Scientist: The target is acylphosphatase from Euryarchaeota: MAQARAHVLFFGRVQGVFFRDNTCKKAEETGVTGWVRNVPDGSVEAVFEGEEESVKALIEWCATSQPNARVERHEGRWERPTGEFAGFDIRR
The starting design is a nanobody: EVQLVESGGGLVQAGGSLRLFCAASGFTDTGGTWAWLRQAPGKRREWVATIISSGLKLYADSVKDRFTISRDNAKNTVSLQMNSLKPEDTAIYFCARAGGSTSGGFYVYDIYWGQGTQVTVSS

Predicted structure:
């Protein structure tokens, strides 16, 4: 399967609602590596790397399906995969 | 303007079935990702099912094998067939849809939410 990497920002009610924890759990279930963090402006930033369909599924699940969150929009960029991540981390 | 409207909710006996619908207007694309979520009184909102733009379907464990999400791209609708309903399925059901645009390797998608439809399952 083709590898993909996405750098994504999620906006809305996304902090203080277990967004990062739930993202990490789903990423592990789907074999996606990378990281997620809260941004001081209230958004959540993530980098997802893995099989292309798994990365797409994780992005869309986070945008529409996160428990307790209400994402109003997300934006991002597809990047060249690097293979740099061993797993999925929650950053500061 | 973009609008999502849920319908099909109601009162049903345990073991019964209902089919929910969500219709979208104002989107420029005909596919996209749709989700159903639900919220019971006094509980946190819970994810139920998702169909992503490729057609891949995902389900919460609590509804797997009982619920089916389906999309009609021509009508810009999504449905949720709910079979073998249990009292614990009682909730307000919300639909959500991602829509937006892509330019080169960049994308921006807005997420739109319906106002919900009540499903009540009596024992």
């Amino acid at each position: 399967m083709a590898q993909a990497r996405a750098h994504v920002l999620f906006f809305g009610r996304v902090q203080g609602v277990f967004f990062r924890d739930n993202t990490c759990k789903k990423a592990e279930e789907t074999g996606v590596t990378g990281w997620v963090r809260n941004v001081p402006d209230g958004s959540v930033e993530a980098v997802f790397e893995g099989e292309e369909e798994s990365v797409k599924a994780l992005i869309e699940w986070c945008a529409t399906s996160q428990p307790n969150a209400r994402v109003e929009r997300h934006e991002g960029r597809w990047e060249r995969p690097t293979g740099e991540f061993a797993g999925f981390d929650i950053r500061r | 303007e973009v609008q999502l409207v849920e319908s099909g909710g109601g009162l049903v006996q345990a073991g019964g079935s209902l089919r929910l619908f969500c219709a979208a207007s104002g989107f420029t694309d005909t596919g996209g990702t749709w989700a159903w979520l639900r919220q019971a009184p006094g509980k946190r909102r819970e994810w139920v099912a998702t169909i992503i733009s490729s057609g891949l379907k995902l389900y919460a464990d609590s509804v797997k094998d009982r619920f089916t999400i389906s999309r009609d791209n021509a009508k810009n609708t999504v449905s949720l067939q709910m079979n073998s309903l249990k009292p614990e399925d009682t909730a307000i059901y919300f639909c959500a849809r991602a829509g937006g645009s892509t330019s080169g390797g960049f994308y921006v998608y807005d997420i739109y939410w319906g106002q919900g439809t009540q499903v009540t399952v009596s024992s």
How does it sit?

Colleague: Its CDR3 pairs backbone to backbone with the target strand running from Glu72 to Trp78. CDR1, CDR2 and several framework residues cover the neighboring helix, around target Ala57, Glu60, Thr64 and Ser65. The structures are modeled rather than measured, so read every effect on binding as a prediction. Numbering is sequential along each chain and follows no antibody scheme. The starting design is our first reference.

Scientist: What does Ile52 to Arg in CDR2 do?

Colleague: That design is predicted to bind far more weakly. Ile52 rests against target Ala57 and Glu60, and with Arg the nanobody has no reliable placement. A long, charged side chain probably fits this patch of helix poorly, despite the nearby acid.

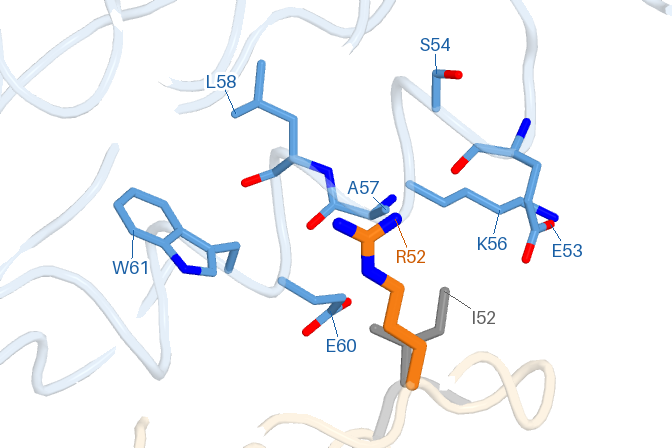
Ile52 to Arg is overlaid on the reference pose, with the old side chain gray, the new one orange, and target residues including Ala57 and Glu60 blue. Here and below, any dashes link polar atoms that lie close in one sampled model; a bond that most other predictions lack is treated as absent in the text.

Scientist: And Ala35 to His with Tyr109 to Gln?

Colleague: Together they are predicted to bind much more weakly. In the reference, CDR1's Ala35 touches target Thr64, while CDR3's Tyr109 lies against target His74 and pairs with its backbone. The new pose is uncertain, and neither edit can be blamed alone.

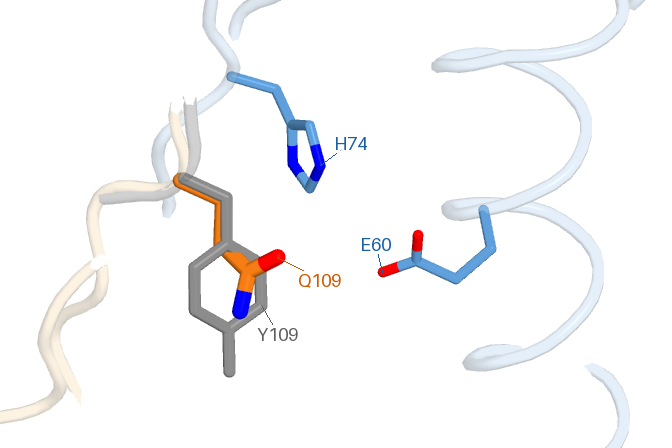
Tyr109 to Gln is shown with target Glu60 and His74.

Scientist: What about Leu56 to Asn in CDR2?

Colleague: It is expected to bind far more weakly, with no dependable pose. Leu56 only grazes target Glu53 and Ala57, so its contacts do not explain so large a loss.

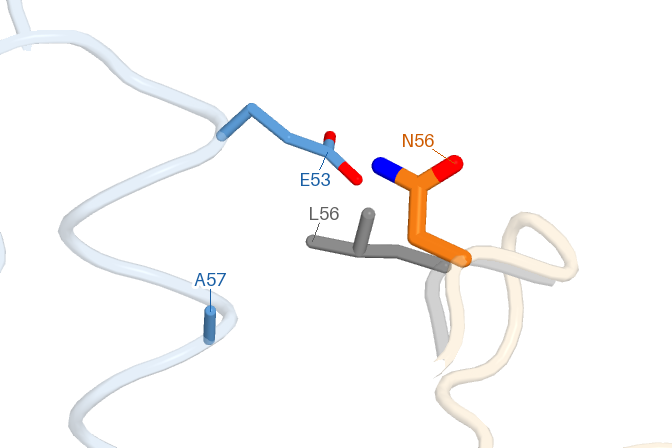
Leu56 to Asn is overlaid on the reference pose beside target Glu53 and Ala57.

Scientist: How does Thr33 to Asn in CDR1 fare?

Colleague: Predicted binding is much weaker. Thr33 both presses against target Glu60 and hydrogen-bonds to it. Asn can also form hydrogen bonds, yet gives no convincing complex, suggesting that Thr's short, branched shape matters.

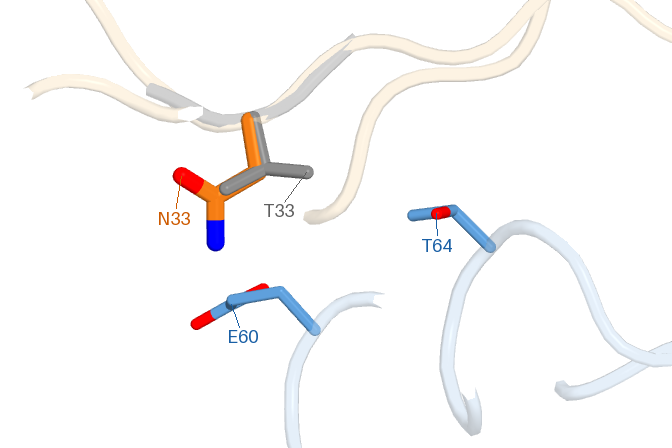
Thr33 to Asn appears on the reference pose with target Glu60 and Thr64.

Scientist: Suppose we combine Ala35 to Asn and Tyr107 to His?

Colleague: This design is predicted to bind far more weakly. It enlarges the residue facing target Thr64 and shrinks the CDR3 ring lying along target His74, Glu75, Gly76 and Trp78. No clear pose emerges, and either edit could be responsible.

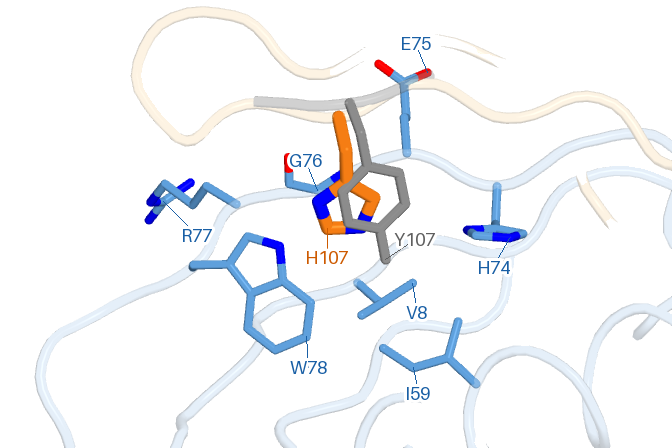
Tyr107 to His is shown with target Val8, Ile59 and His74 through Trp78.

Scientist: And Ala35 to Gln alone?

Colleague: Again the nanobody is predicted to bind much more weakly, and its placement is uncertain. Ala's methyl group meets target Thr64, probably leaving little room for a long polar side chain.

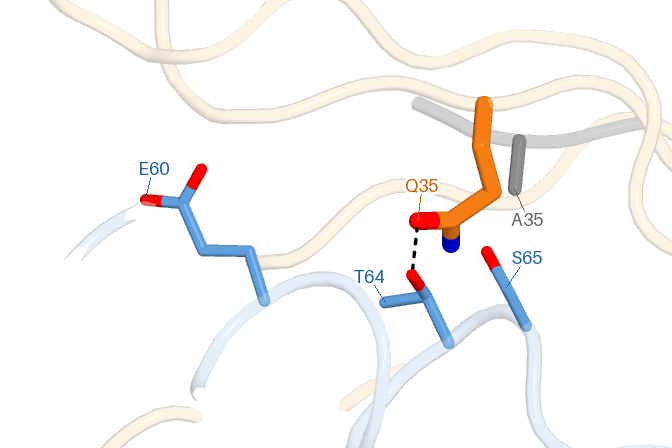
Ala35 to Gln appears beside target Glu60, Thr64 and Ser65.

Scientist: What happens with Thr50 to Arg in CDR2?

Colleague: Modeled binding weakens sharply. Thr50 hydrogen-bonds to target Ser65, whereas the Arg design finds no reliable pose. Arg is probably too long for that close polar contact.

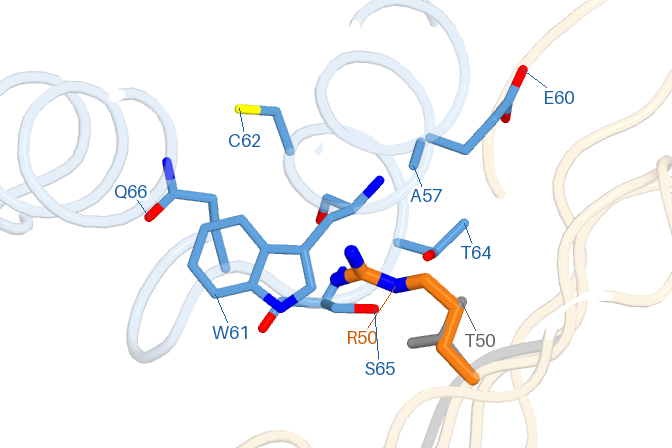
Thr50 to Arg is overlaid on the reference pose near target Trp61, Thr64 and Ser65.

Scientist: What does Tyr107 to His do by itself?

Colleague: It is predicted to bind far more weakly even without the edit at binder position 35. The pose is uncertain, but a smaller, more polar ring plausibly covers the target strand around Gly76 less well.

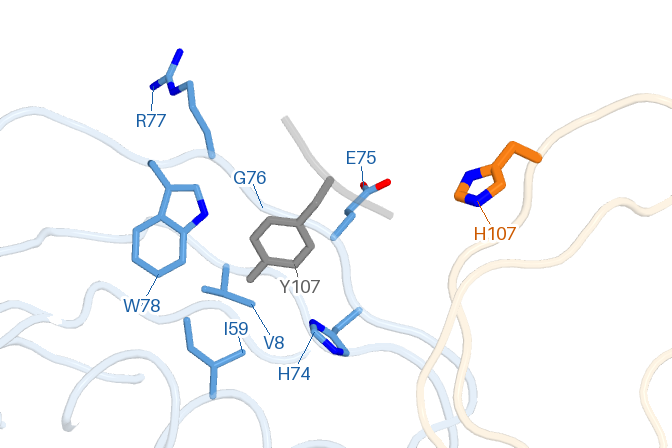
Tyr107 to His sits on the reference pose with target Val8, Ile59 and His74 through Trp78.

Scientist: How about Ile52 to Leu?

Colleague: This design is predicted to bind far more tightly and becomes the reference. Leu touches target Ala57 and Glu60 just as Ile does, while hydrogen bonds from binder Trp47 to target Ser65 and binder Ser54 to target Glu53 disappear. Moving the side chain's branch outward may suit the helix, but the contacts do not explain the gain.

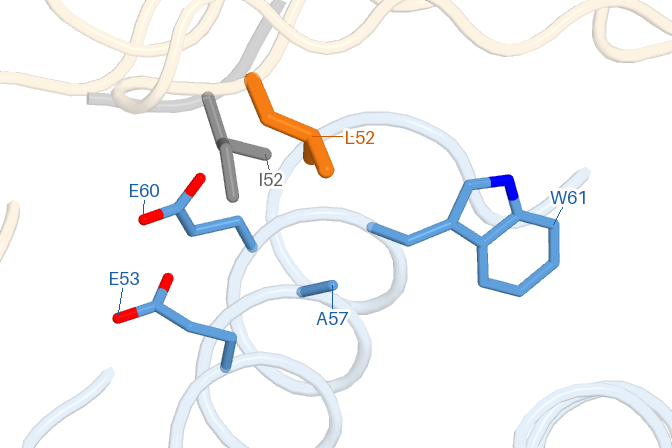
Ile52 to Leu is shown with target Glu53, Ala57, Glu60 and Trp61.

Scientist: And Leu52 to Lys with Ala96 to Asn?

Colleague: The pair is expected to bind much more weakly, without a trustworthy pose. Lys brings charge where Leu meets target Ala57 and Glu60, and Asn enlarges a CDR3 residue that only brushes target Thor64. This resembles the Arg52 result, though either edit may contribute.

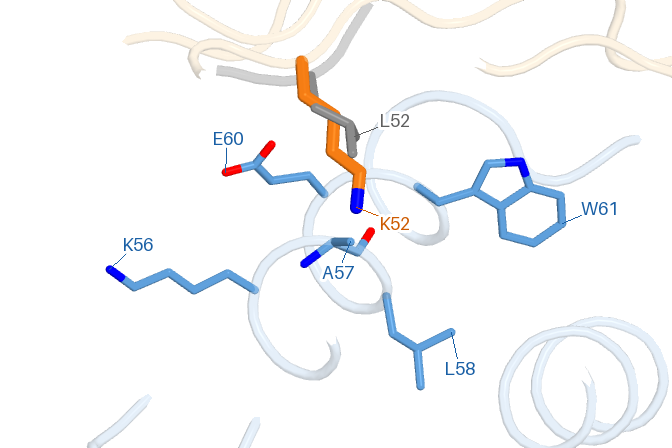
Leu52 to Lys is overlaid on the reference pose near target Ala57, Glu60 and Trp61.

Scientist: What comes of Tyr107 to Phe?

Colleague: Predicted binding is much tighter, so Phe107 joins Leu52 in the reference. Before the edit, the ring contacts target His74, Glu75 and Gly76. Phe keeps these and the backbone hydrogen bond to Gly76, and also reaches target Val8, Ile59, Arg77 and Trp78. Losing the hydroxyl probably lets the ring settle into a largely nonpolar hollow.

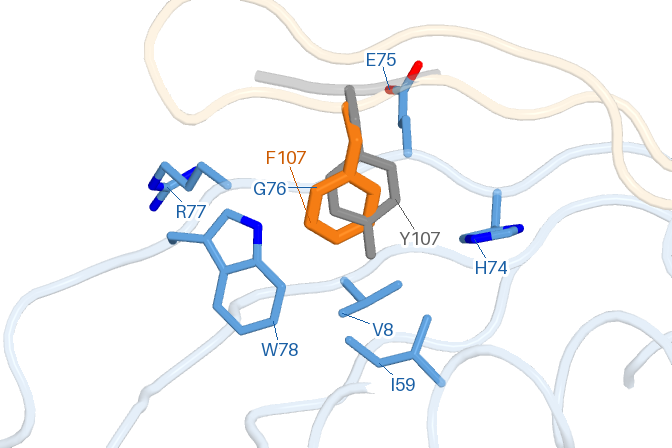
Tyr107 to Phe appears with target Val8, Ile59 and His74 through Trp78.

Scientist: What about Ser53 to Lys with Phe107 to Asn?

Colleague: That combination is predicted to bind far more weakly. In CDR2, Lys53 trades Ser's hydrogen bonds to target Glu60 for packing and a salt bridge. Asn107 keeps only the backbone bond to target Gly76, and binder Gly105 loses its bond to target Trp78. The missing ring is the likelier cause, though the edits are not separated.

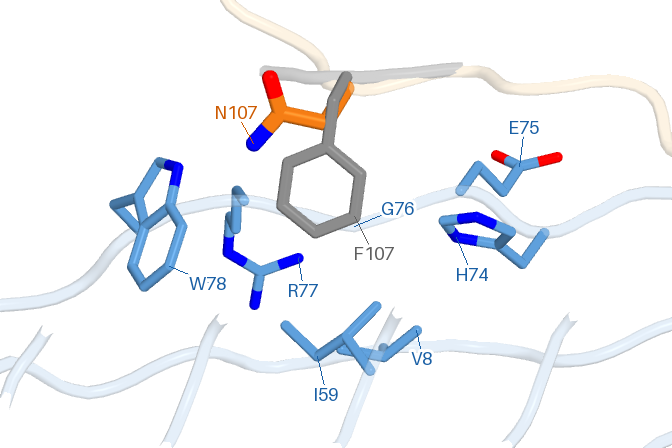
Phe107 to Asn is drawn with target Val8, Ile59 and His74 through Trp78.

Scientist: And Phe107 to Trp?

Colleague: Predicted binding is about the same, so Phe stays. Trp reaches the same target residues and adds a hydrogen bond to His74, while binder Val108 loses contact with target Glu75. The hollow apparently accepts a larger aromatic ring.

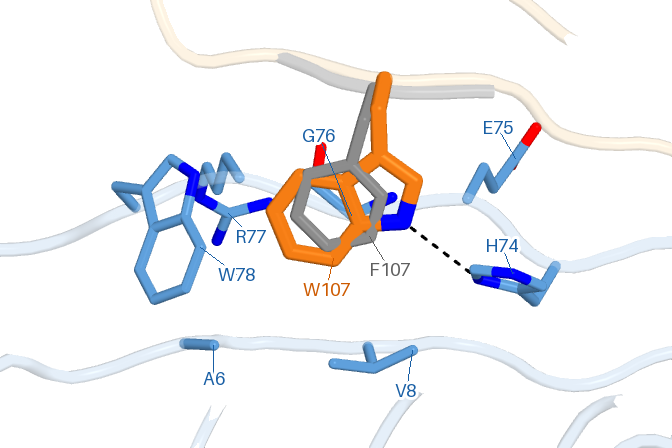
Phe107 to Trp is shown with target Ala6, Val8 and His74 through Trp78.

Scientist: What does Ile111 to Val in CDR3 do?

Colleague: It leaves modeled binding essentially unchanged and is not kept. Both residues touch target Ala63, Val71 and Glu72 and pair with Glu72's backbone, so Ile's extra carbon seems dispensable.

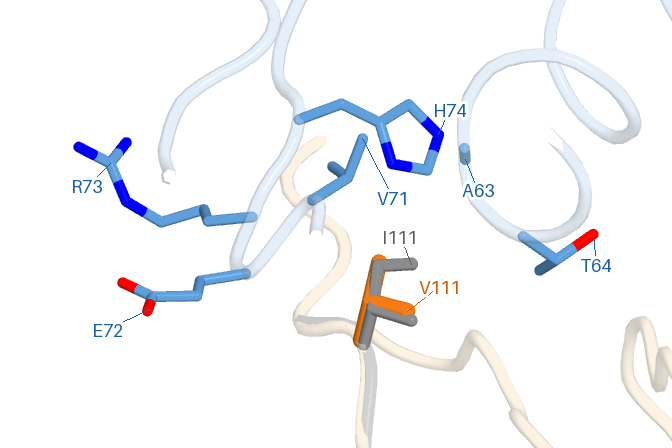
Ile111 to Val appears beside target Ala63, Val71 and Glu72.

Scientist: How does Phe107 to Leu fare?

Colleague: With Leu, the design is predicted to bind much more weakly. The backbone bond to target Gly76 survives, but packing shrinks to Gly76 and Trp78. Binder Gly105 and Val108 also lose strand contacts. Hydrophobicity alone seems insufficient without a broad, flat ring.

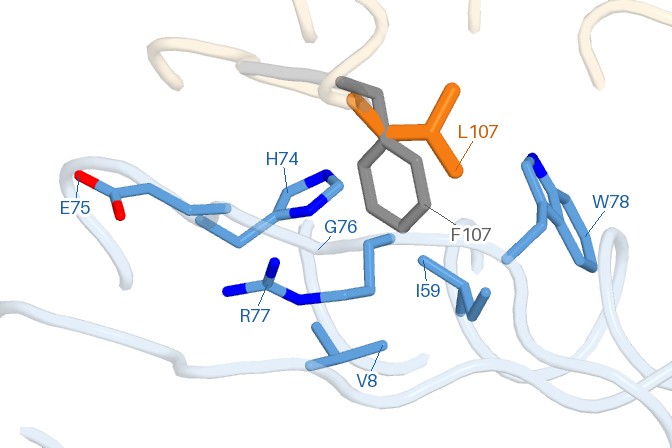
Phe107 to Leu is drawn with target Val8, Ile59 and His74 through Trp78.

Scientist: Suppose we combine Ser53 to Leu and Ile111 to Thr?

Colleague: The design is predicted to bind more tightly, and both edits enter the reference. Leu53 keeps the backbone hydrogen bond to target Glu60 and replaces Ser's side-chain bond with packing. Thr111 holds on to target Glu72, gives up packing against Ala63 and Val71, and hydrogen-bonds to Ala63's backbone. Binder Val108 loses contact with target Glu75. Either the added packing or the new hydroxyl could account for the gain.

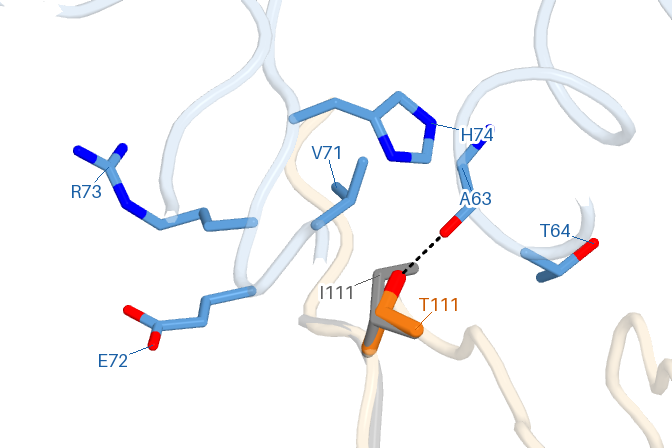
Ile111 to Thr is shown with target Ala63, Val71 and Glu72.

Scientist: What about Phe106 to Glu in CDR3?

Colleague: It is expected to bind about as tightly, and the reference stands. Phe106 leans on target Arg77, while Glu only skims Gly76 and Arg77, forming no salt bridge. This ring seems to contribute little.

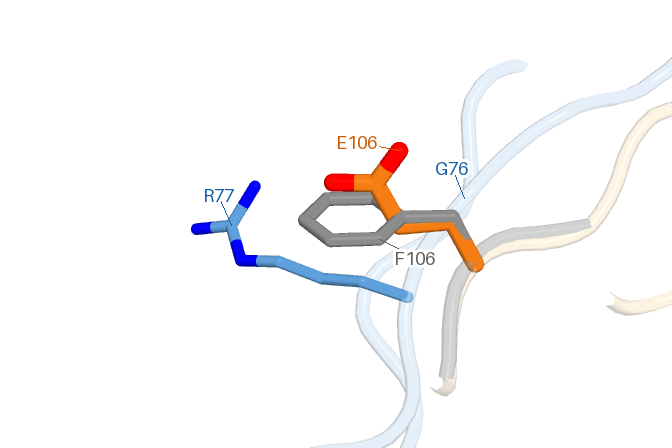
Phe106 to Glu appears beside target Gly76 and Arg77.

Scientist: And Phe107 to Ser?

Colleague: That design is predicted to bind more weakly. Ser hardly reaches the strand, losing the ring's packing and the backbone bond to target Gly76. Binder Gly105 also loses its bond to target Trp78, although binder Val108 regains target Glu75. The ring may help hold the paired backbones together.

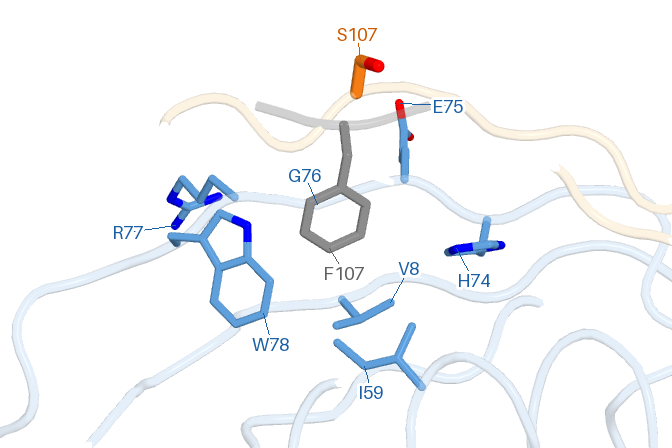
Phe107 to Ser is drawn with target Val8, Ile59 and His74 through Trp78.

Scientist: What happens with Leu58 to Arg and Tyr109 to Asn?

Colleague: Predicted binding is far weaker, and the pose changes. CDR2's Leu58 only brushes target Trp61, whereas Arg lies against target Arg70 and Glu72, bringing two positive charges close. Asn109 loses Tyr's packing and backbone bond with target His74 and finds no steady partner. Repulsion, lost strand pairing or both may be responsible.

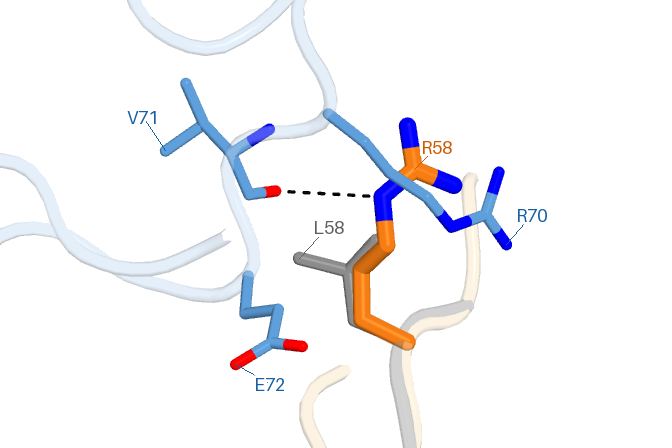
Leu58 to Arg is shown with target Arg70, Val71 and Glu72, with the old binder overlaid on the new pose.

Scientist: Which design comes out best overall?

Colleague: The one carrying Ile52 to Leu, Ser53 to Leu, Tyr107 to Phe and Ile111 to Thr. It has a confidently modeled interface and is predicted to bind far more tightly than the start. Its sequence is: EVQLVESGGGLVQAGGSLRLFCAASGFTDTGGTWAWLRQAPGKRREWVATILLSGLKLYADSVKDRFTISRDNAKNTVSLQMNSLKPEDTAIYFCARAGGSTSGGFFVYDTYWGQGTQVTVSS

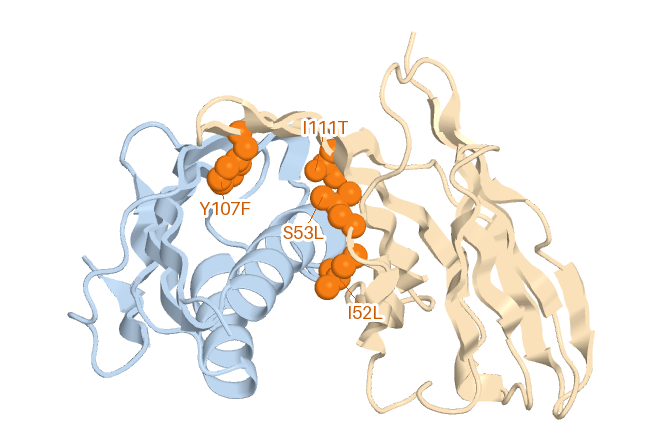
The whole final complex shows the target in pale blue, the binder in pale orange, and side chains that differ from the start as orange spheres.

Scientist: So what does this target want from a binder?

Colleague: The predictions favor a CDR3 that pairs with the target strand through binder positions 105, 107, 109 and 111. Position 107 does best with a large, mostly nonpolar ring, Phe or Trp, facing target Val8 and Gly76. Position 111 accepts the branched residues Ile, Val and Thr, and position 106 can do without its ring.

Against the helix, they favor Leu at binder position 52 and compact residues nearby: Thr33 bonding to target Glu60, Ala35 against target Thr64, and Thr50 bonding to target Ser65. Binder Leu53 and Thr111 are supported only as a pair. Binder Leu56 is worth keeping, and probably Tyr109, though its replacements always come with another edit. The predictions argue against long, charged residues at binder positions 50 and 52, larger polar ones at 35, and smaller or more polar ones at 107.